# Substitutions in a minibinder directed at a bacterial thioesterase

The binder covers a surface of a bacterial thioesterase where an exposed β-strand edge runs beside a patch of aromatic side chains. In the starting design, an 82-residue minibinder, the first strand pairs with that edge and the first helix rests against the patch. All structures are computer-generated, and all effects on binding are predicted from them rather than measured.

Target sequence: MTGQVFTVQRRVRFADCDAAGIVFFPRYFEMLNGVVEDWFAGPLEASFRELHVERHVSVPTAAVEARFIAPSRLEDELTFELTVTKLGGASCGLRHRISAGGELRFEATQTIVYVGASLKPEPWPEALRARIAPFVETAP

Starting binder sequence: SSFTFRLKRGDRDVMKALVEVLKKVPQQAKRLTLEPRRYGGRLYMELNLEIEREDGSELHIRIRKDLEDPSADVEVEIRESR

In silico complex, binder last:
């Protein structure tokens, strides 16, 4: 496989769940925000503090499509996988998959946009683009 | 059947509006999309949420915000189908 996959593990906590012990679905998006932040801070070497506080840039979400495939339950061990479906000039398509014990629970695609101090889309800095590229899926 | 209302005070974010709506509805989400959509030449950020109830009925929630008017209220529409 030519594309890298960014992987994070996270246990489902009591605060993530409704009264039935099933993950309350908006919590998935808070978890994904953390995964994207970790991806930027780690492999991309561009932490959100550096981007937002030091450079005055951001990577807002322009679109999301999510499918809730199977419930996740209290104390499940979730595996998050992040790949890049498309790397545009100022945008990036992400794929998220969340599984437990090999069973797919949640899947989403997300489009993020690099927005500079101008509050408008700007091209990815060359170094950052180069660090995103290894995660691009091998696609037709 | 459907009804529509607006979230006027302090909530101009589609996701925040979703949370307020969810205080009133069952928790079994099936599919969610959030994306820009164009209606009548104007650009909106639109969230669509499909919820399956225990009785087999489906609840469709559409939340949208006019992206060309920062002061516009968030619109929420809820529809039920079987």

Substitutions always refer to the binder. Each trial is compared with the working design, the highest-ranked variant up to that point.

## 1. K30→Q

K30→Q is computed to be unfavorable. K30, in the first strand, shares a backbone hydrogen bond with target F68. Glutamine could in principle do the same, but the variant cannot be placed reliably on the target, so the cause remains unclear. The starting design is retained.

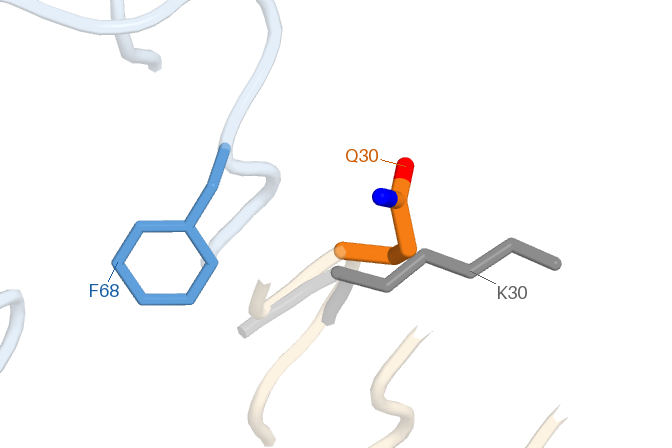
K30→Q is shown near target F68, with the old side chain in gray, the new one in orange and the target in blue. The close-ups each come from a single predicted structure, whose polar contacts are dashed; the text goes by what most predictions agree on, which may be fewer bonds.

## 2. L22→A

With L22→A, predicted binding is greatly improved. Alanine, like leucine, meets target F24, F25 and P26 from the first helix, but new contacts appear elsewhere: binder M15 with target F29, binder L18 with target F25, and binder L34 with target V64. The smaller side chain probably lets both helix and strand settle more closely against the target. This variant becomes the working design.

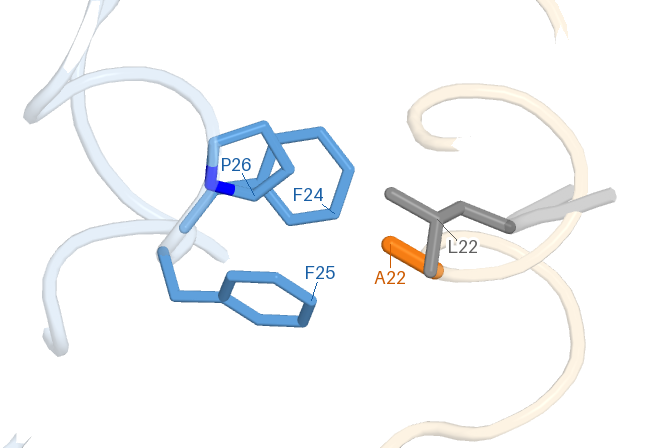
L22→A is shown against target F24, F25 and P26.

## 3. K8→R + L32→F

The modelled interface deteriorates sharply with K8→R + L32→F. In the helix, K8 rests against target P60, whereas arginine finds no lasting partner. In the strand, phenylalanine retains leucine's contacts with target F29 and F68 and its backbone bond to A66, and also reaches V64. However, the binder shifts, its L34 leaving target V64 as its E35 meets target A63. The ring may be too bulky, although its effect cannot be separated from that of K8→R. Neither substitution is kept.

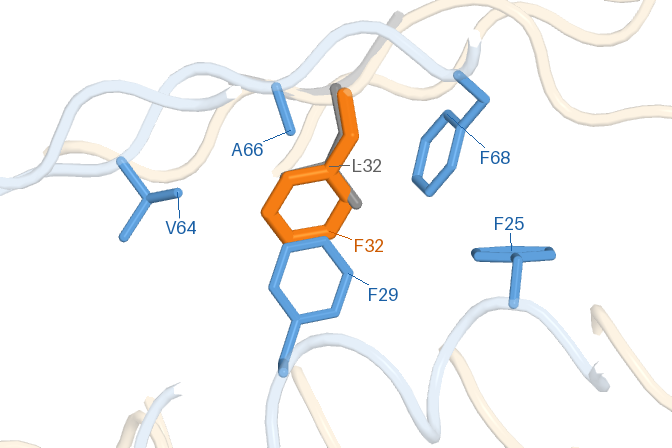
L32→F is shown among target F25, F29, V64, A66 and F68.

## 4. F5→E

The F5→E variant is expected to be a stronger binder. Both side chains, early in the helix, only graze target L119. The gains lie nearby, where binder T4 forms a hydrogen bond to the backbone of target L119 and binder K8 forms one to target S58. Glutamate often suits the start of a helix and may help position this segment. F5→E joins the working design.

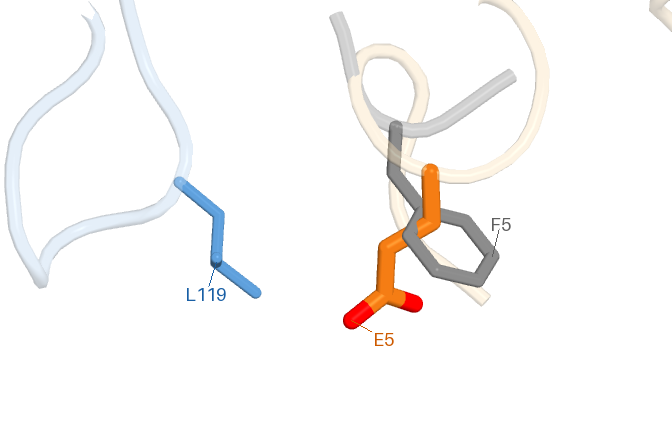
F5→E is shown beside target L119.

## 5. K8→Y + L32→V

K8→Y + L32→V reduces predicted binding. Tyrosine lies against target S58 and P60 but lacks lysine's hydrogen bond to S58. Valine preserves leucine's contacts with target F29, A66 and F68, and binder L7 newly reaches target P60. The missing hydrogen bond or looser packing by the shorter valine could be responsible. The working design stands.

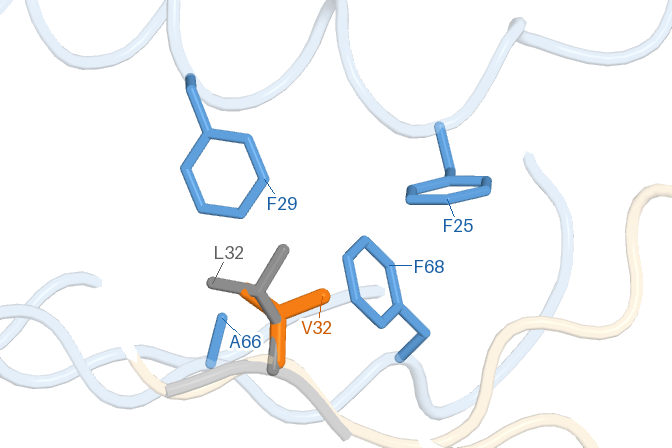
L32→V is shown with target F25, F29, A66 and F68.

## 6. L18→V + A29→V

A weaker binder is expected from L18→V + A29→V. Helix residue L18 spans target F25 and P26, while valine reaches only F25; binder K23 also loses target F24. At loop position 29, valine touches target F25 and F68, as alanine does. A shorter, β-branched residue plausibly suits the helix less well, but either substitution may contribute, and both are dropped.

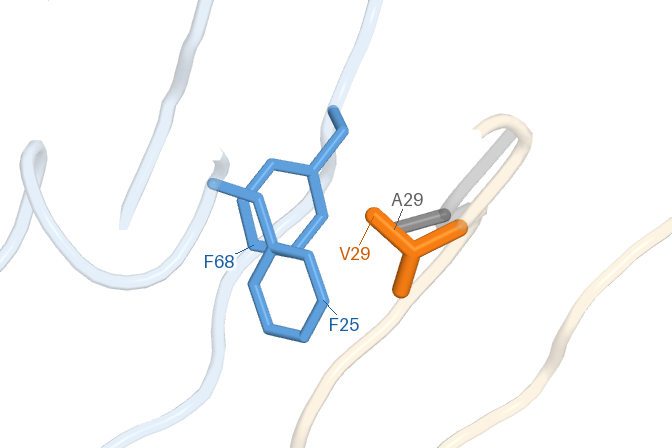
A29→V is shown next to target F25 and F68.

## 7. P36→F

P36→F makes the design less likely to bind, by the model. Proline, in the first strand, scarcely reaches target A62, and phenylalanine makes fuller contact. In the helix, however, T4 loses target V115, and K8 loses both target P60 and the hydrogen bond to S58. The local gain seems to come at the expense of the helix's fit, and proline stays.

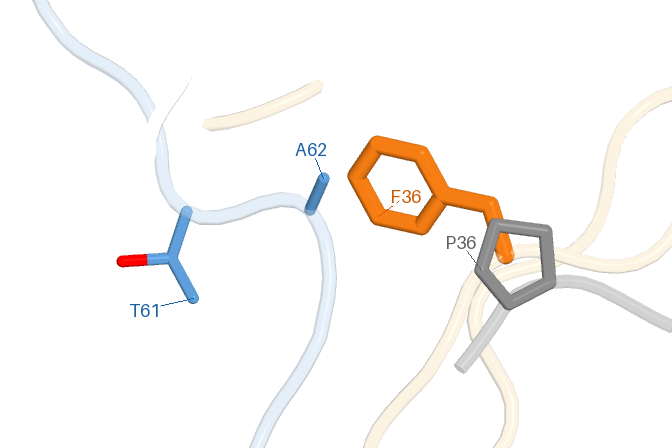
P36→F is shown near target T61 and A62.

## 8. L32→M + E35→W

Predicted binding is essentially unchanged by L32→M + E35→W. Methionine keeps leucine's contacts with target F29, A66 and F68 and adds V64. Tryptophan lies against target A63, where glutamate only brushes A62 and A63, while binder L18 loses target P26. A flexible hydrophobic residue appears tolerable at position 32, at least in this pairing. Neither substitution is adopted.

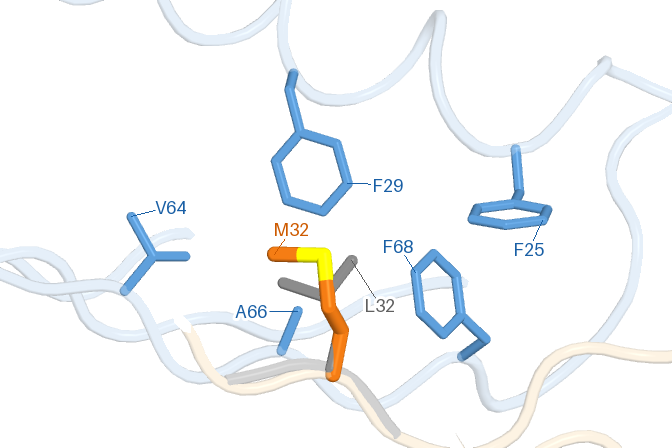
L32→M is shown among target F25, F29, V64, A66 and F68.

## 9. A22→L + R62→S

A22→L + R62→S is computed to be strongly unfavorable. Leucine keeps alanine's contacts with target F24 and F25 but not P26. Further along the helix, T4 loses target V115 and its bond to L119, and K8 loses its bond to target S58. Binder position 62, in the third strand, has no persistent target contact with either side chain. Trial 2 points to leucine's bulk as the likelier cause, although R62→S is not tested alone. The pair is discarded.

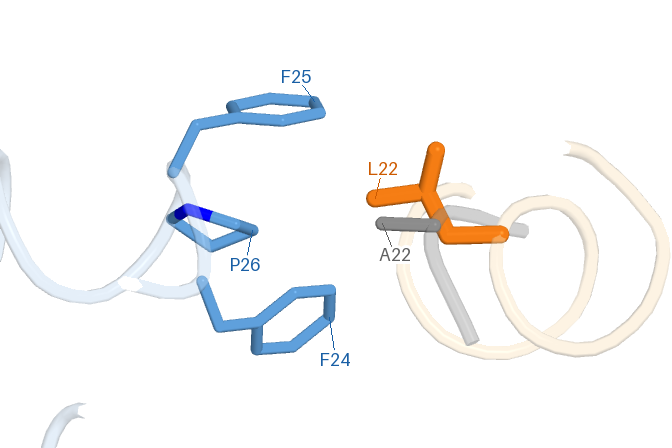
A22→L is shown against target F24, F25 and P26.

## 10. D11→M + A29→P

The modelled interface improves with D11→M + A29→P. In the helix, methionine settles against target T61, which aspartate hardly reaches. Proline maintains alanine's contacts with target F25 and F68, and neighboring binder Q28 now also meets F68. A longer, uncharged side chain and a stiffer loop could each help, but their contributions are not resolved. Both enter the working design.

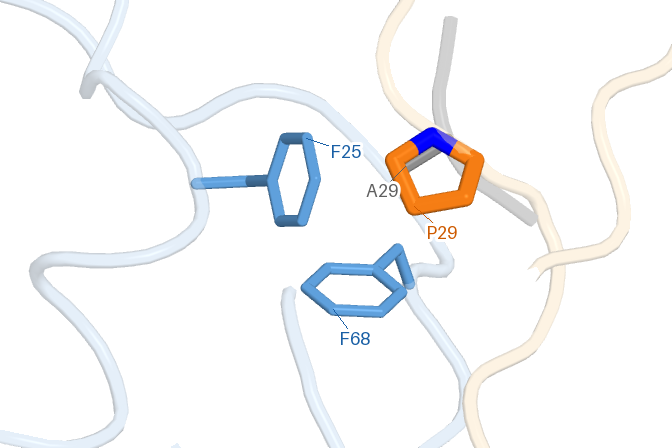
A29→P is shown beside target F25 and F68.

## 11. P29→D

Predicted binding is reduced by P29→D. Aspartate makes a backbone hydrogen bond with target F68 but gives up proline's packing against F25 and F68, and binder Q28 also loses F68. New contacts, from binder V25 to target F25 and from binder Q27 to target I22 and F24, do not compensate. A carboxylate is probably a poor match for this aromatic surface, and proline is retained.

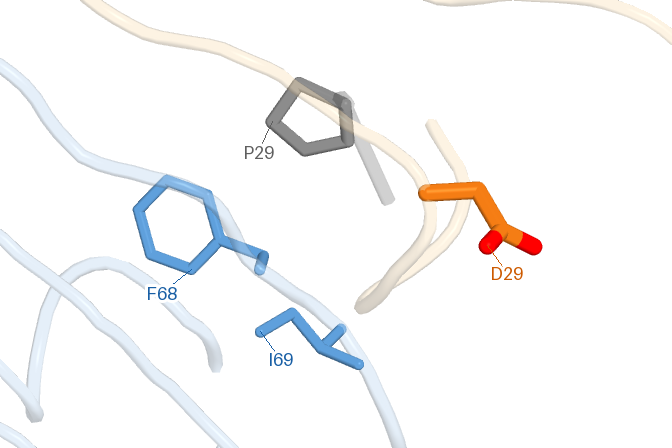
P29→D is shown near target F68 and I69, with the old binder superimposed on the new pose.

## 12. A22→E + E35→D

The A22→E + E35→D variant is expected to be a weaker binder. Glutamate at position 22 still touches target F24, F25 and P26, and aspartate at position 35 turns a marginal contact with target A63 into a fuller one. These contacts do not explain the decline. Placing a larger, charged group against the nonpolar patch may be costly, though E35→D could also contribute. Neither is carried forward.

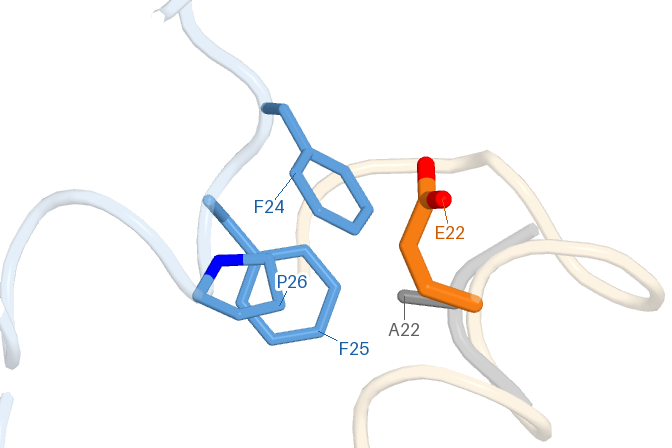
A22→E is shown with target F24, F25 and P26.

## 13. L34→A

L34→A is computed to be roughly neutral. Both residues form the same backbone hydrogen bond with target V64, suggesting that strand pairing matters more here than side-chain size. The working design keeps leucine.

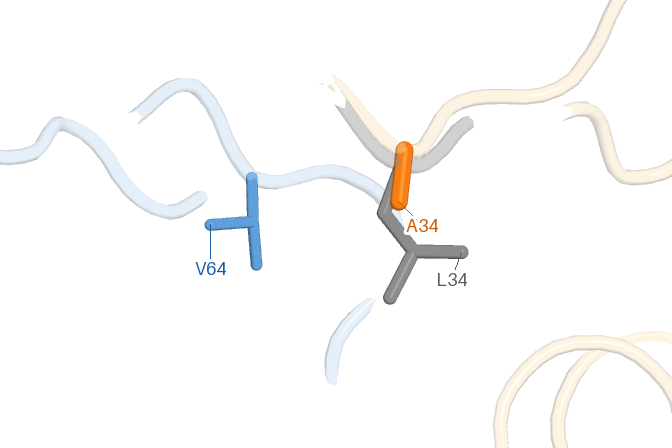
L34→A is shown next to target V64.

## 14. K30→A

By the model, K30→A leaves the design about as likely to bind. The backbone bond to target F68 persists, although the salt bridge between binder R31 and target E65 disappears. Neither that bridge nor the lysine side chain seems essential in this background, so loss of charge alone is a doubtful explanation for trial 1. The substitution is not adopted.

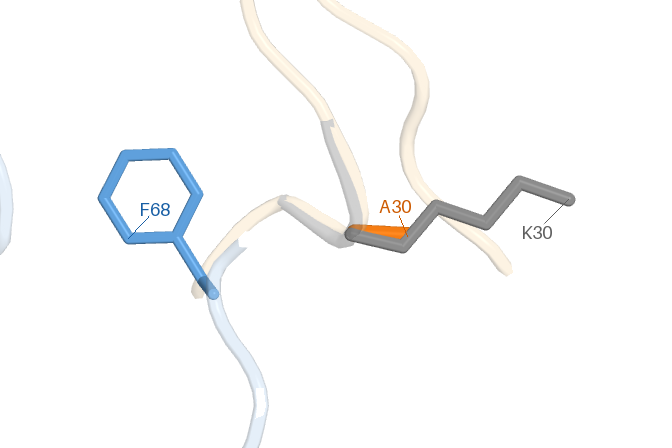
K30→A is shown beside target F68.

## 15. A22→L

A22→L alone greatly reduces predicted binding. Leucine touches target F24, F25 and P26 just as alanine does, but binder M15, L18 and Q28 lose target F29, P26 and F68, respectively. Binder M11, Q27 and E35 gain contacts with target A62, F24 and A63, in that order, without offsetting the loss. The result mirrors trial 2 and supports the inference that bulk here disturbs the seating of the helix. Alanine stays.

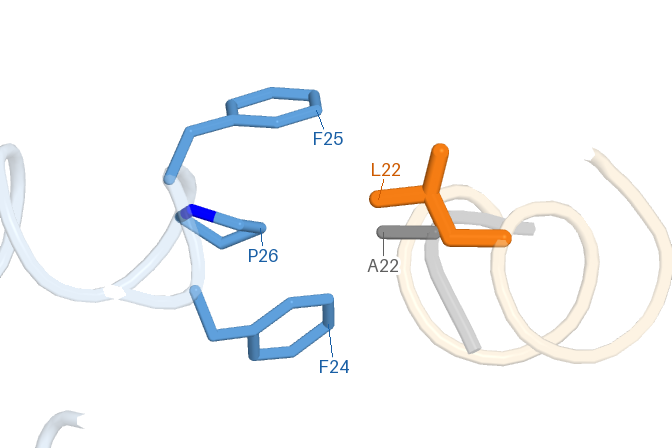
A22→L is shown facing target F24, F25 and P26.

## 16. L7→H + L34→I

With L7→H + L34→I, the modelled interface is neither clearly better nor worse. Helix residue L7 only skims target T61, and histidine makes no consistent contact. Isoleucine preserves the backbone bond to target V64 and adds side-chain packing there. The lack of benefit agrees with a mainly backbone role for position 34. The working design is unchanged.

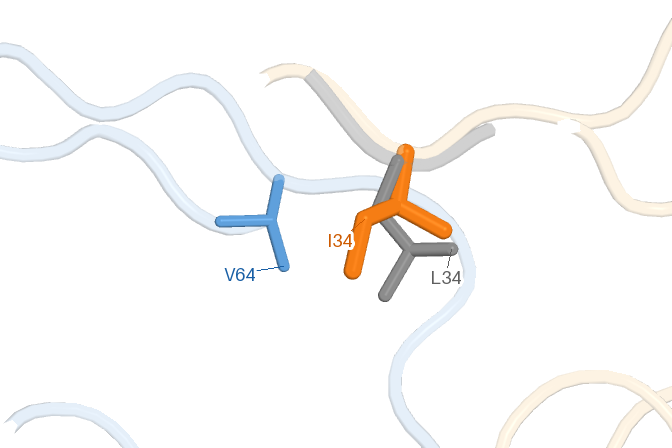
L34→I is shown near target V64.

## The highest-ranked design and what the predictions favor

The best variant carries F5→E + D11→M + L22→A + A29→P. It is expected to be a much stronger binder than the starting design, and its interface is modelled with confidence.

Final binder sequence: SSFTERLKRGMRDVMKALVEVAKKVPQQPKRLTLEPRRYGGRLYMELNLEIEREDGSELHIRIRKDLEDPSADVEVEIRESR

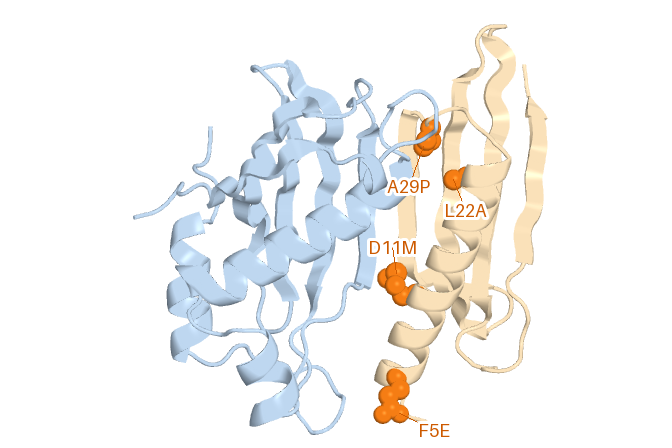
The final complex is shown with the target in pale blue, the binder in pale orange and the side chains that differ from the start as orange spheres.

Over the target patch of F24, F25, P26, F29 and F68, the predictions favor nonpolar side chains of closely matched size. The clearest preference is for a small residue, alanine, at binder position 22, which appears to let M15 and L18 reach the surface. Proline suits loop position 29, and position 32 accommodates leucine or possibly methionine.

Along the target's strand edge, they favor backbone pairing from binder positions 30, 32 and 34 to target F68, A66 and V64. The side chain at position 34 can vary among alanine, leucine and isoleucine. Early in the helix, the favored arrangement has glutamate at position 5, hydrogen bonds from binder T4 and K8 to target L119 and S58, and binder M11 against target T61, although methionine's benefit is seen only together with P29.

The predictions argue against leucine at binder position 22, aspartate at 29, phenylalanine at 36 and, for unclear reasons, glutamine at 30. Glutamate at 22, valine at 18 or 29, phenylalanine or valine at 32, and replacements of K8 are suspect only from paired substitutions. Overall, an added local contact is not favored when it costs the helix its fit elsewhere.